# Side-chain substitutions in a minibinder against a *Ferrovum* YgjP-like protein

The binder covers a surface where an exposed strand edge runs beside a helix, with nonpolar side chains between them and arginines nearby. The target is a YgjP-like metallopeptidase domain-containing protein from *Ferrovum* sp., and the binder has 85 residues. All structures and outcomes described here are computed, and none comes from experiment.

Target sequence: MRLSLDSGPTRLEGEVLYLNPGRGDITVALQRWYQAQALPFFLPRVAHYAGQLGVPLPAVALSNARRRWGSCHARGMIRLNWRLLKASLAEMDYVIAHEVAHLRHMNHGPTFRETLQCLYPNHAEAHRTLRERGFLYHAF

Starting binder: NFVEELAEAARRGDLEEMRRVVAKYFGEKLAEKFVRAFLDLEEDDEDPAIWFAWLVEDKSGRQYILVFYYNAKDNDADAKLYRVS

Folding the sequences together gives this model.
Amino acid sequence: MRLSLDSGPTRLEGEVLYLNPGRGDITVALQRWYQAQALPFFLPRVAHYAGQLGVPLPAVALSNARRRWGSCHARGMIRLNWRLLKASLAEMDYVIAHEVAHLRHMNHGPTFRETLQCLYPNHAEAHRTLRERGFLYHAF
Amino acid sequence: NFVEELAEAARRGDLEEMRRVVAKYFGEKLAEKFVRAFLDLEEDDEDPAIWFAWLVEDKSGRQYILVFYYNAKDNDADAKLYRVS
């Protein structure tokens, strides 16, 4: 995806994002655009894994944290880092499946690991690549 | 009109009005869950923005996805409601 600054509405046309920061910081405007795309993109995937687990679709919020990709609150809210939009689909699915598994198991014990394996069998490989590439997604 | 009413209440920073708007369209039980979730969100030091989405059901049993945005730093807010059923 290429970035072009523009005075019209912020829009994605082909592989070019025409970004209108107005008088604001370009990085802030770009982050806001990613955040606006994030939940509509994440929510169907959360629903897929929640359905496999047999639980209702949880509340989902975004996170801007620099030290984690997701979390699950004791009341069942899932937070997902908006920077996951920059990651591969395999890496995104790993994080989502991981947090959905917490809806049944708050600890990373054997039952959690079994649930995660069922939801996303390729979780170990996706976890590894995310650890290797994560710094690239945090570049801004 | 729900999304406009909710967004306007949020731009005024009026949490009780936000609760009342949710209650009007989706009932008191959901309104309390909405407010609790809103209050439980921790603000990131780098971004004061809150984004969340919820599966909601109105009084007639129709289901929607509510996507809600709020930024306390500039009082900007927006809401969208997507019919599921």
């Amino acid at each position: 995806m290429r970035l072009s600054l523009d005075s019209g509405p912020t829009r994605l046309e082909g592989e070019v994002l025409y970004l209108n920061p107005g008088r604001g910081d370009i990085t802030v405007a770009l982050q806001r655009w990613y955040q606006a795309q994030a939940l509509p993109f994440f929510l169907p995937r959360v629903a897929h894994y929640a359905g496999q687990l047999g639980v209702p679709l949880p509340a989902v919020a975004l996170s801007n944290a620099r030290r984690r990709w997701g979390s699950c609150h004791a009341r069942g809210m899932i937070r997902l880092n908006w920077r996951l939009l920059k990651a591969s689909l395999a890496e995104m699915d790993y994080v989502i499946a991981h947090e959905v598994a917490h809806l049944r198991h708050m600890n990373h014990g054997p039952t959690f690991r079994e649930t995660l394996q069922c939801l996303y069998p390729n979780h170990a490989e996706a976890h590894r690549t995310l650890r290797e590439r994560g710094f690239l997604y945090h570049a801004f | 009109n729900f999304v406009e009413e909710l967004a306007e209440a949020a731009r005024r920073g009026d949490l009780e009005e936000m609760r009342r708007v949710v209650a009007k369209y989706f009932g008191e039980k959901l309104a309390e869950k909405f407010v609790r979730a809103f209050l439980d969100l921790e603000e990131d030091d780098e971004d004061p923005a809150i984004w969340f989405a919820w599966l909601v059901e109105d009084k007639s049993g129709r289901q929607y996805i509510l996507v809600f945005y709020y930024n306390a730093k500039d009082n900007d807010a927006d809401a969208k409601l997507y019919r599921v059923s």

At the start, the binder's first strand pairs with the target's edge, through backbone hydrogen bonds from Trp51 to target Leu62 and from Ala53 to target Val60. The binder's third helix lies against target Arg75, Met77 and Arg79. Substitutions are always in the binder, and each design is compared with the working design, the best so far.

## 1. L55Y

Our model estimates that L55Y greatly boosts binding. Leu55, on the first strand, touches only target Leu57, whereas tyrosine also reaches Leu43 and Ala47 on the target helix. The ring probably helps by spanning this nonpolar patch. Binder Val67 and Tyr82 also gain contact with target Pro40, and Ala53 shifts from target Leu43 to Leu39. Tyr55 enters the working design.

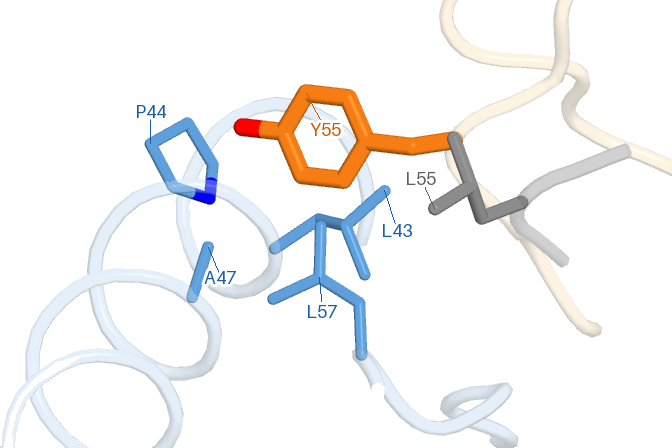
L55Y beside target Leu43, Pro44, Ala47 and Leu57, with the old side chain gray, the new one orange and target residues blue. Here and below, any dashes link polar atoms that lie close in one sampled model; some don't hold up in repeat predictions, and the text doesn't count them.

## 2. E46Y and Y55I

Due to E46Y and Y55I, the predicted interaction is severely undermined. Loop position 46 makes no steady contact as either residue. Ile55 keeps target Leu43 and Leu57 but misses Ala47, while binder Arg36 and Leu41 also lose packing. The shorter reach at 55 is a plausible cause, although the two substitutions cannot be separated. Neither is kept.

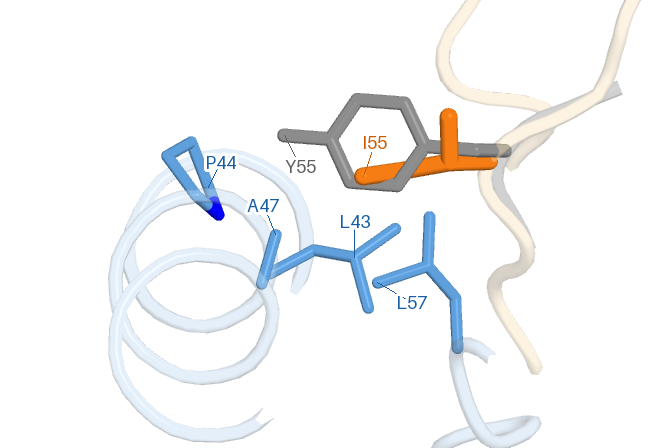
Y55I with target Leu43, Pro44, Ala47 and Leu57.

## 3. Y55A

With the working design as the baseline, Y55A sharply lowers predicted affinity. Alanine retains only target Leu57, and binder Ile65, Val67 and Tyr82 lose contacts with the target helix. This suggests that the ring both fills the patch and helps seat the surrounding sheet. Tyr55 stays.

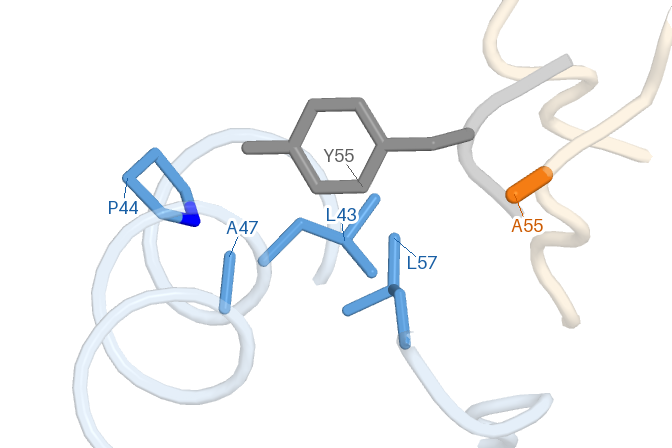
Y55A with target Leu43, Pro44, Ala47 and Leu57.

## 4. D44L

The model estimates that D44L improves binding. Asp44, in the third helix, forms a salt bridge with target Arg79. Leucine gives up that bridge but still packs against the arginine, and binder Glu46 takes over the charge pairing. Binder Asp47 gains a hydrogen bond to target Asn64 and Asp76 a salt bridge to target Arg32, while Leu41 leaves Arg79. The benefit may come from this rearrangement as a whole. Leu44 is carried forward.

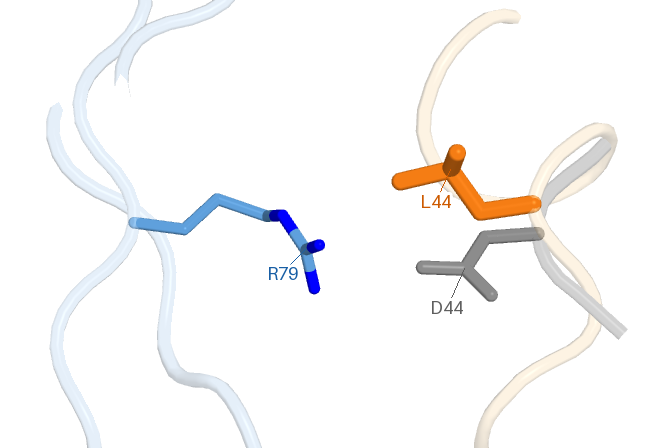
D44L with target Arg79.

## 5. L44A and Y55R

With L44A and Y55R, the modelled interaction is greatly weakened. Ala44 only grazes target Arg79, whose salt bridge passes from binder Glu46 to Asp45. Arg55 loses target Leu43 and Ala47, and its charge seems ill suited to that nonpolar patch. Either substitution could contribute, and both are dropped.

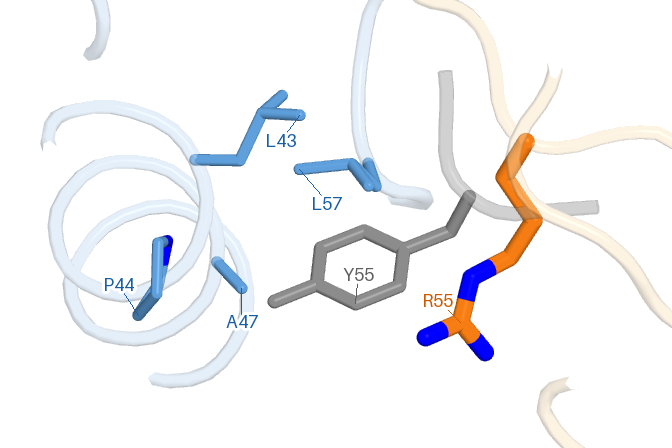
Y55R with target Leu43, Pro44, Ala47 and Leu57.

## 6. Y55W

Relative to the working design, Y55W lowers predicted affinity. Tryptophan touches target Leu43, Ala47 and Leu57 just as tyrosine does, so the contacts do not explain the decline. The larger ring system may fit less well. Tyrosine is retained.

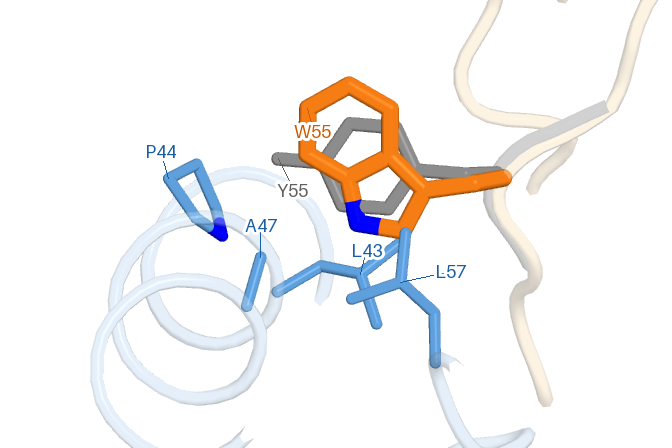
Y55W with target Leu43, Pro44, Ala47 and Leu57.

## 7. D78E

Our model estimates that D78E leaves binding about the same. Asp78, on the third strand, has no steady partner, while the longer glutamate forms a salt bridge with target Arg32. Binder Asp76 already pairs with that arginine, so a second acid may add little. The substitution is not adopted.

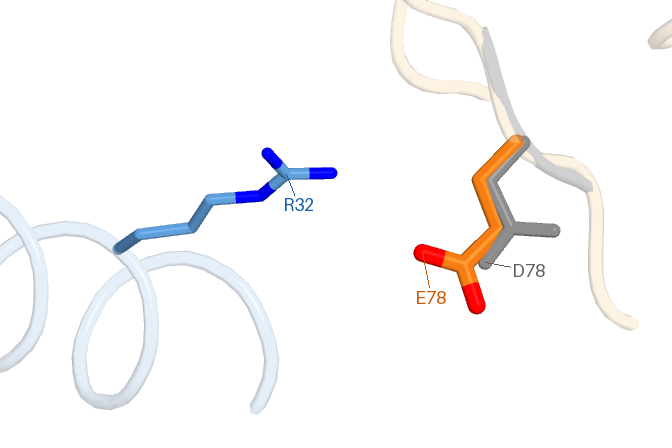
D78E with target Arg32.

## 8. D40Q and W51Y

Due to D40Q and W51Y, the predicted interaction is badly undermined, and the binder can no longer be placed reliably. In the working design, Asp40 forms a salt bridge with target Arg75. Trp51 lies against target Arg32, Gln35, Ala36 and Leu62, and hydrogen-bonds to Gln35. Removing a charge and shrinking a ring could each be costly, but this design cannot apportion the loss. Both are discarded.

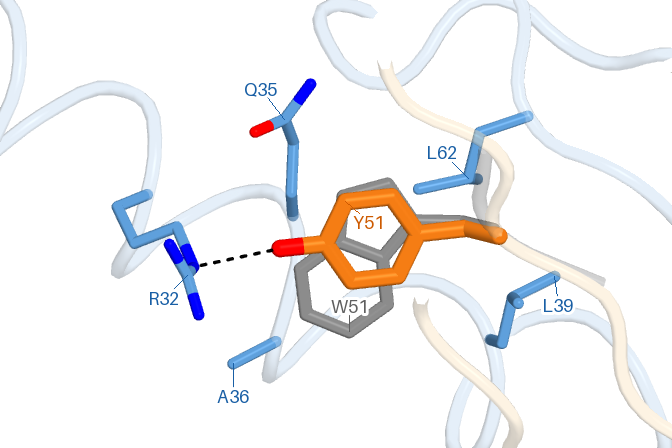
W51Y with target Arg32, Gln35, Ala36, Leu39 and Leu62.

## 9. L41D

Against the working design, L41D greatly lowers expected affinity. Leu41, in the third helix, rests on target Ala61 and Met77. Aspartate abandons both and pairs with target Arg79, which loses its bridge to binder Glu46. Nonpolar packing thus appears to be spent merely to exchange one salt bridge for another. Leu41 stays.

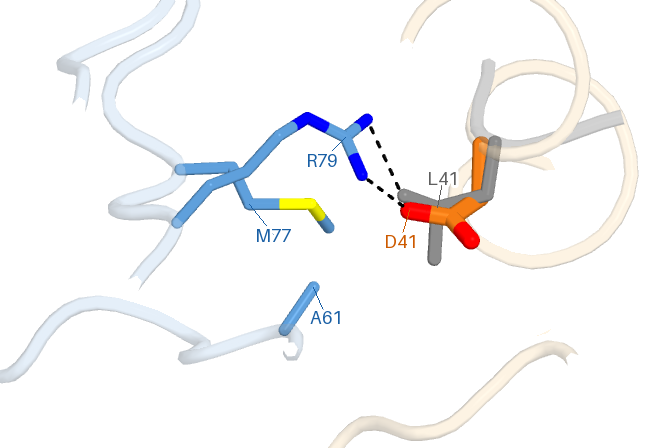
L41D with target Ala61, Met77 and Arg79.

## 10. R36A and Y55F

The model estimates that R36A with Y55F diminishes binding. Ala36, in the third helix, removes a like-charge approach to target Arg75, but also the packing that Arg36 makes there. Phe55 preserves tyrosine's contacts while lacking its hydroxyl. Either the lost packing or the missing hydroxyl could matter, and neither substitution is kept.

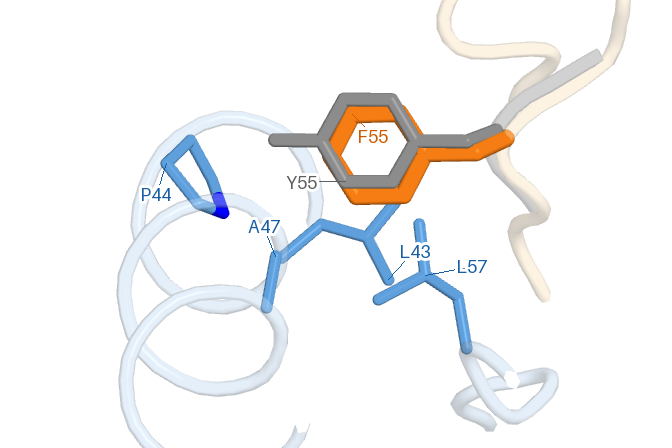
Y55F with target Leu43, Pro44, Ala47 and Leu57.

## 11. A53K

Owing to A53K, the modelled interaction is severely weakened, with no dependable binding arrangement. Ala53 sits within the paired strand, its methyl group against target Leu39 and its backbone bonded to Val60. A long, charged lysine probably cannot fit this close, nonpolar space. Alanine is retained.

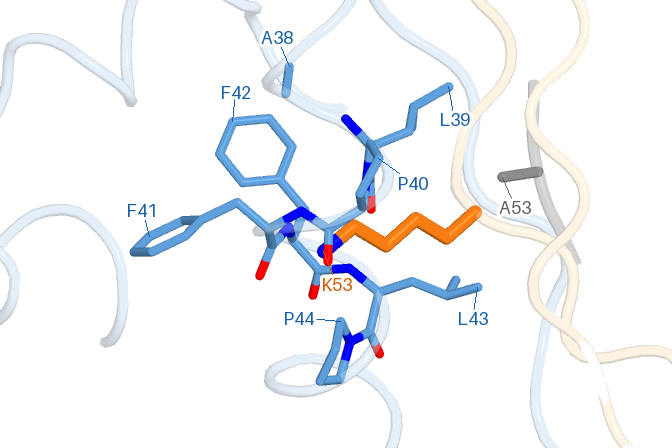
A53K laid onto the working design's pose, with target Leu39, Pro40, Leu43 and neighbouring residues.

## 12. D40Q

With the working design as the baseline, D40Q alone markedly lowers predicted affinity. The salt bridge to target Arg75 disappears, and neutral glutamine only brushes His73 and Arg75. Binder Arg36 also no longer holds its charge near Arg75. The acid therefore seems to anchor this part of the helix. D40Q suffices for a large loss, leaving the effect of W51Y in design 8 unresolved. Asp40 stays.

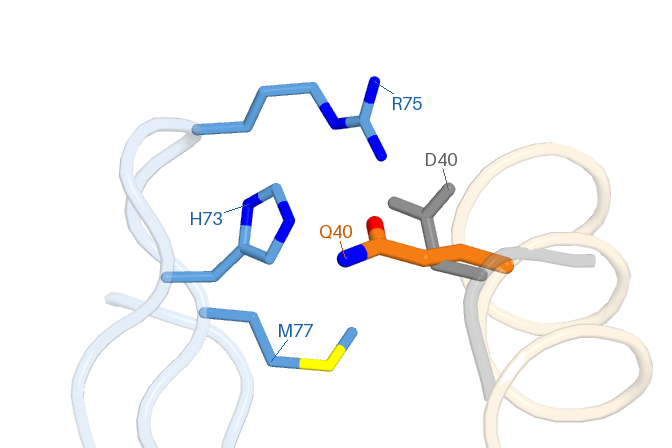
D40Q with target His73, Arg75 and Met77.

## 13. Y69V

Our model estimates that Y69V greatly diminishes binding. Tyr69, on the second strand, lies against target Arg32, which valine does not reach. Binder Trp51 and Asp76 also lose Arg32, and the hydrogen bond from Trp51 to target Gln35 disappears. The ring may hold the arginine in place for its other partners. Tyr69 is kept.

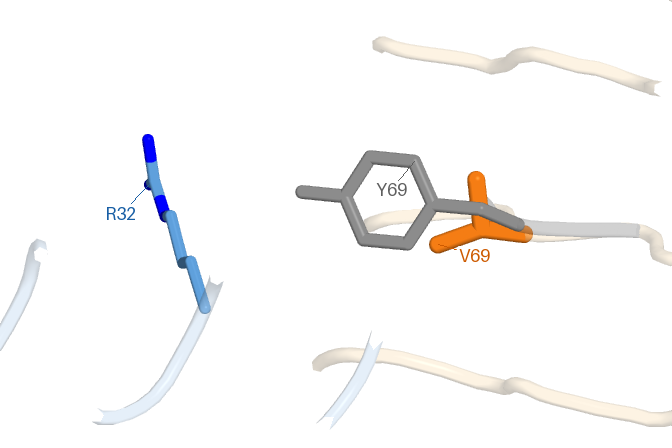
Y69V with target Arg32.

## 14. K33A and I65M

Due to K33A and I65M, the predicted interaction is reinforced. Position 33, in the third helix, has no steady target contact before or after. On the second strand, Met65 keeps isoleucine's contacts with target Leu43 and Pro44 and adds Pro40. The longer, flexible side chain may cover the helix better, though a contribution from K33A cannot be excluded. Both join the working design.

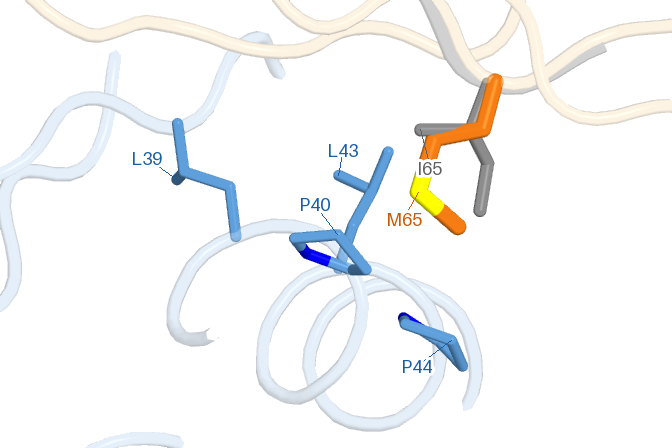
I65M with target Leu39, Pro40, Leu43 and Pro44.

## 15. L41A

Compared with the working design, L41A lowers predicted affinity. Alanine keeps target Met77 but loses Ala61. Binder positions 40 and 41 gain backbone hydrogen bonds to target Arg79, while the Glu46 and Asp76 salt bridges and the Trp51 bond to target Gln35 are lost. As in design 9, leucine's nonpolar bulk seems hard to replace, and it stays.

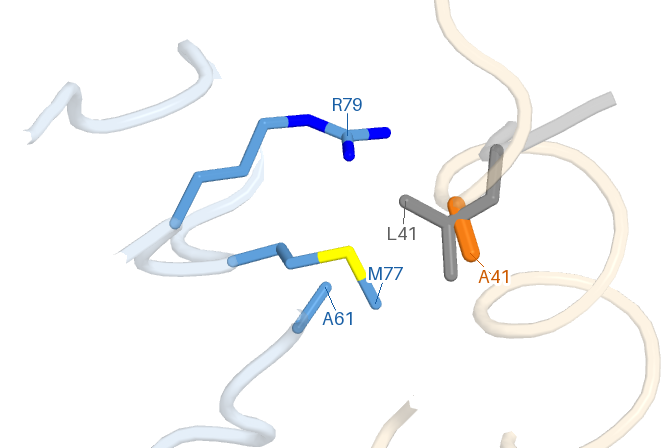
L41A with target Ala61, Met77 and Arg79.

## 16. Y55L

The model estimates that Y55L greatly diminishes binding. The restored leucine again touches only target Leu57, giving up Leu43 and Ala47. The ring's reach apparently still matters alongside the later substitutions, and Tyr55 is retained.

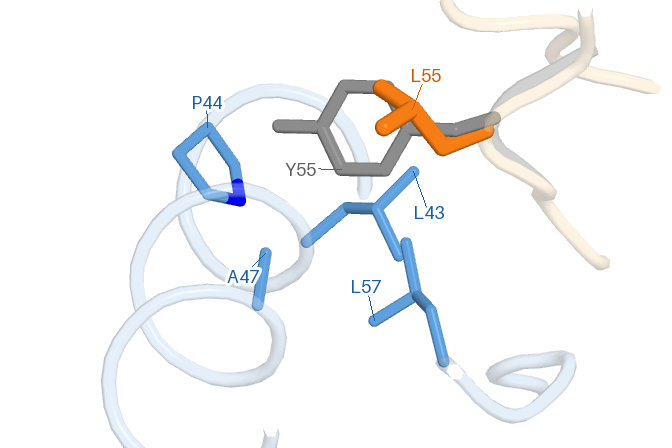
Y55L with target Leu43, Pro44, Ala47 and Leu57.

## What the predictions favor

Design 14 is the best overall, carrying K33A, D44L, L55Y and I65M. It is predicted to bind far better than the starting design, with a confidently modelled interface.

Final binder: NFVEELAEAARRGDLEEMRRVVAKYFGEKLAEAFVRAFLDLEELDEDPAIWFAWYVEDKSGRQYMLVFYYNAKDNDADAKLYRVS

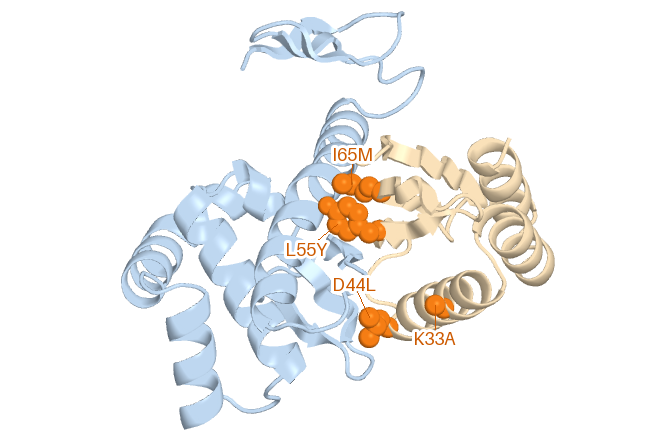
The final complex, with the target pale blue, the binder pale orange and side chains that differ from the start as orange spheres.

The predictions favor a binder strand paired with target Val60 and Leu62, with a small residue at 53 and tyrosine at 55 spanning target Leu43, Ala47 and Leu57. Tryptophan at 55 is less favorable, and leucine or alanine much less so. Methionine at 65 appears to suit the same target helix, though it is tested only with K33A. Trp51 packs beside the strand pairing, but is never varied alone.

Around this core, the target's arginines call for different partners: an acid at binder position 40 for Arg75, a tyrosine at 69 against Arg32, and a leucine at 44 against Arg79, with Glu46 supplying the charge. Binder Leu41 is preferred over target Ala61 and Met77. The predictions argue against neutralizing 40, shrinking 41, 55 or 69, and placing charged residues at 41 or 53. An added salt bridge does not by itself improve predicted binding, least of all when it costs nonpolar packing.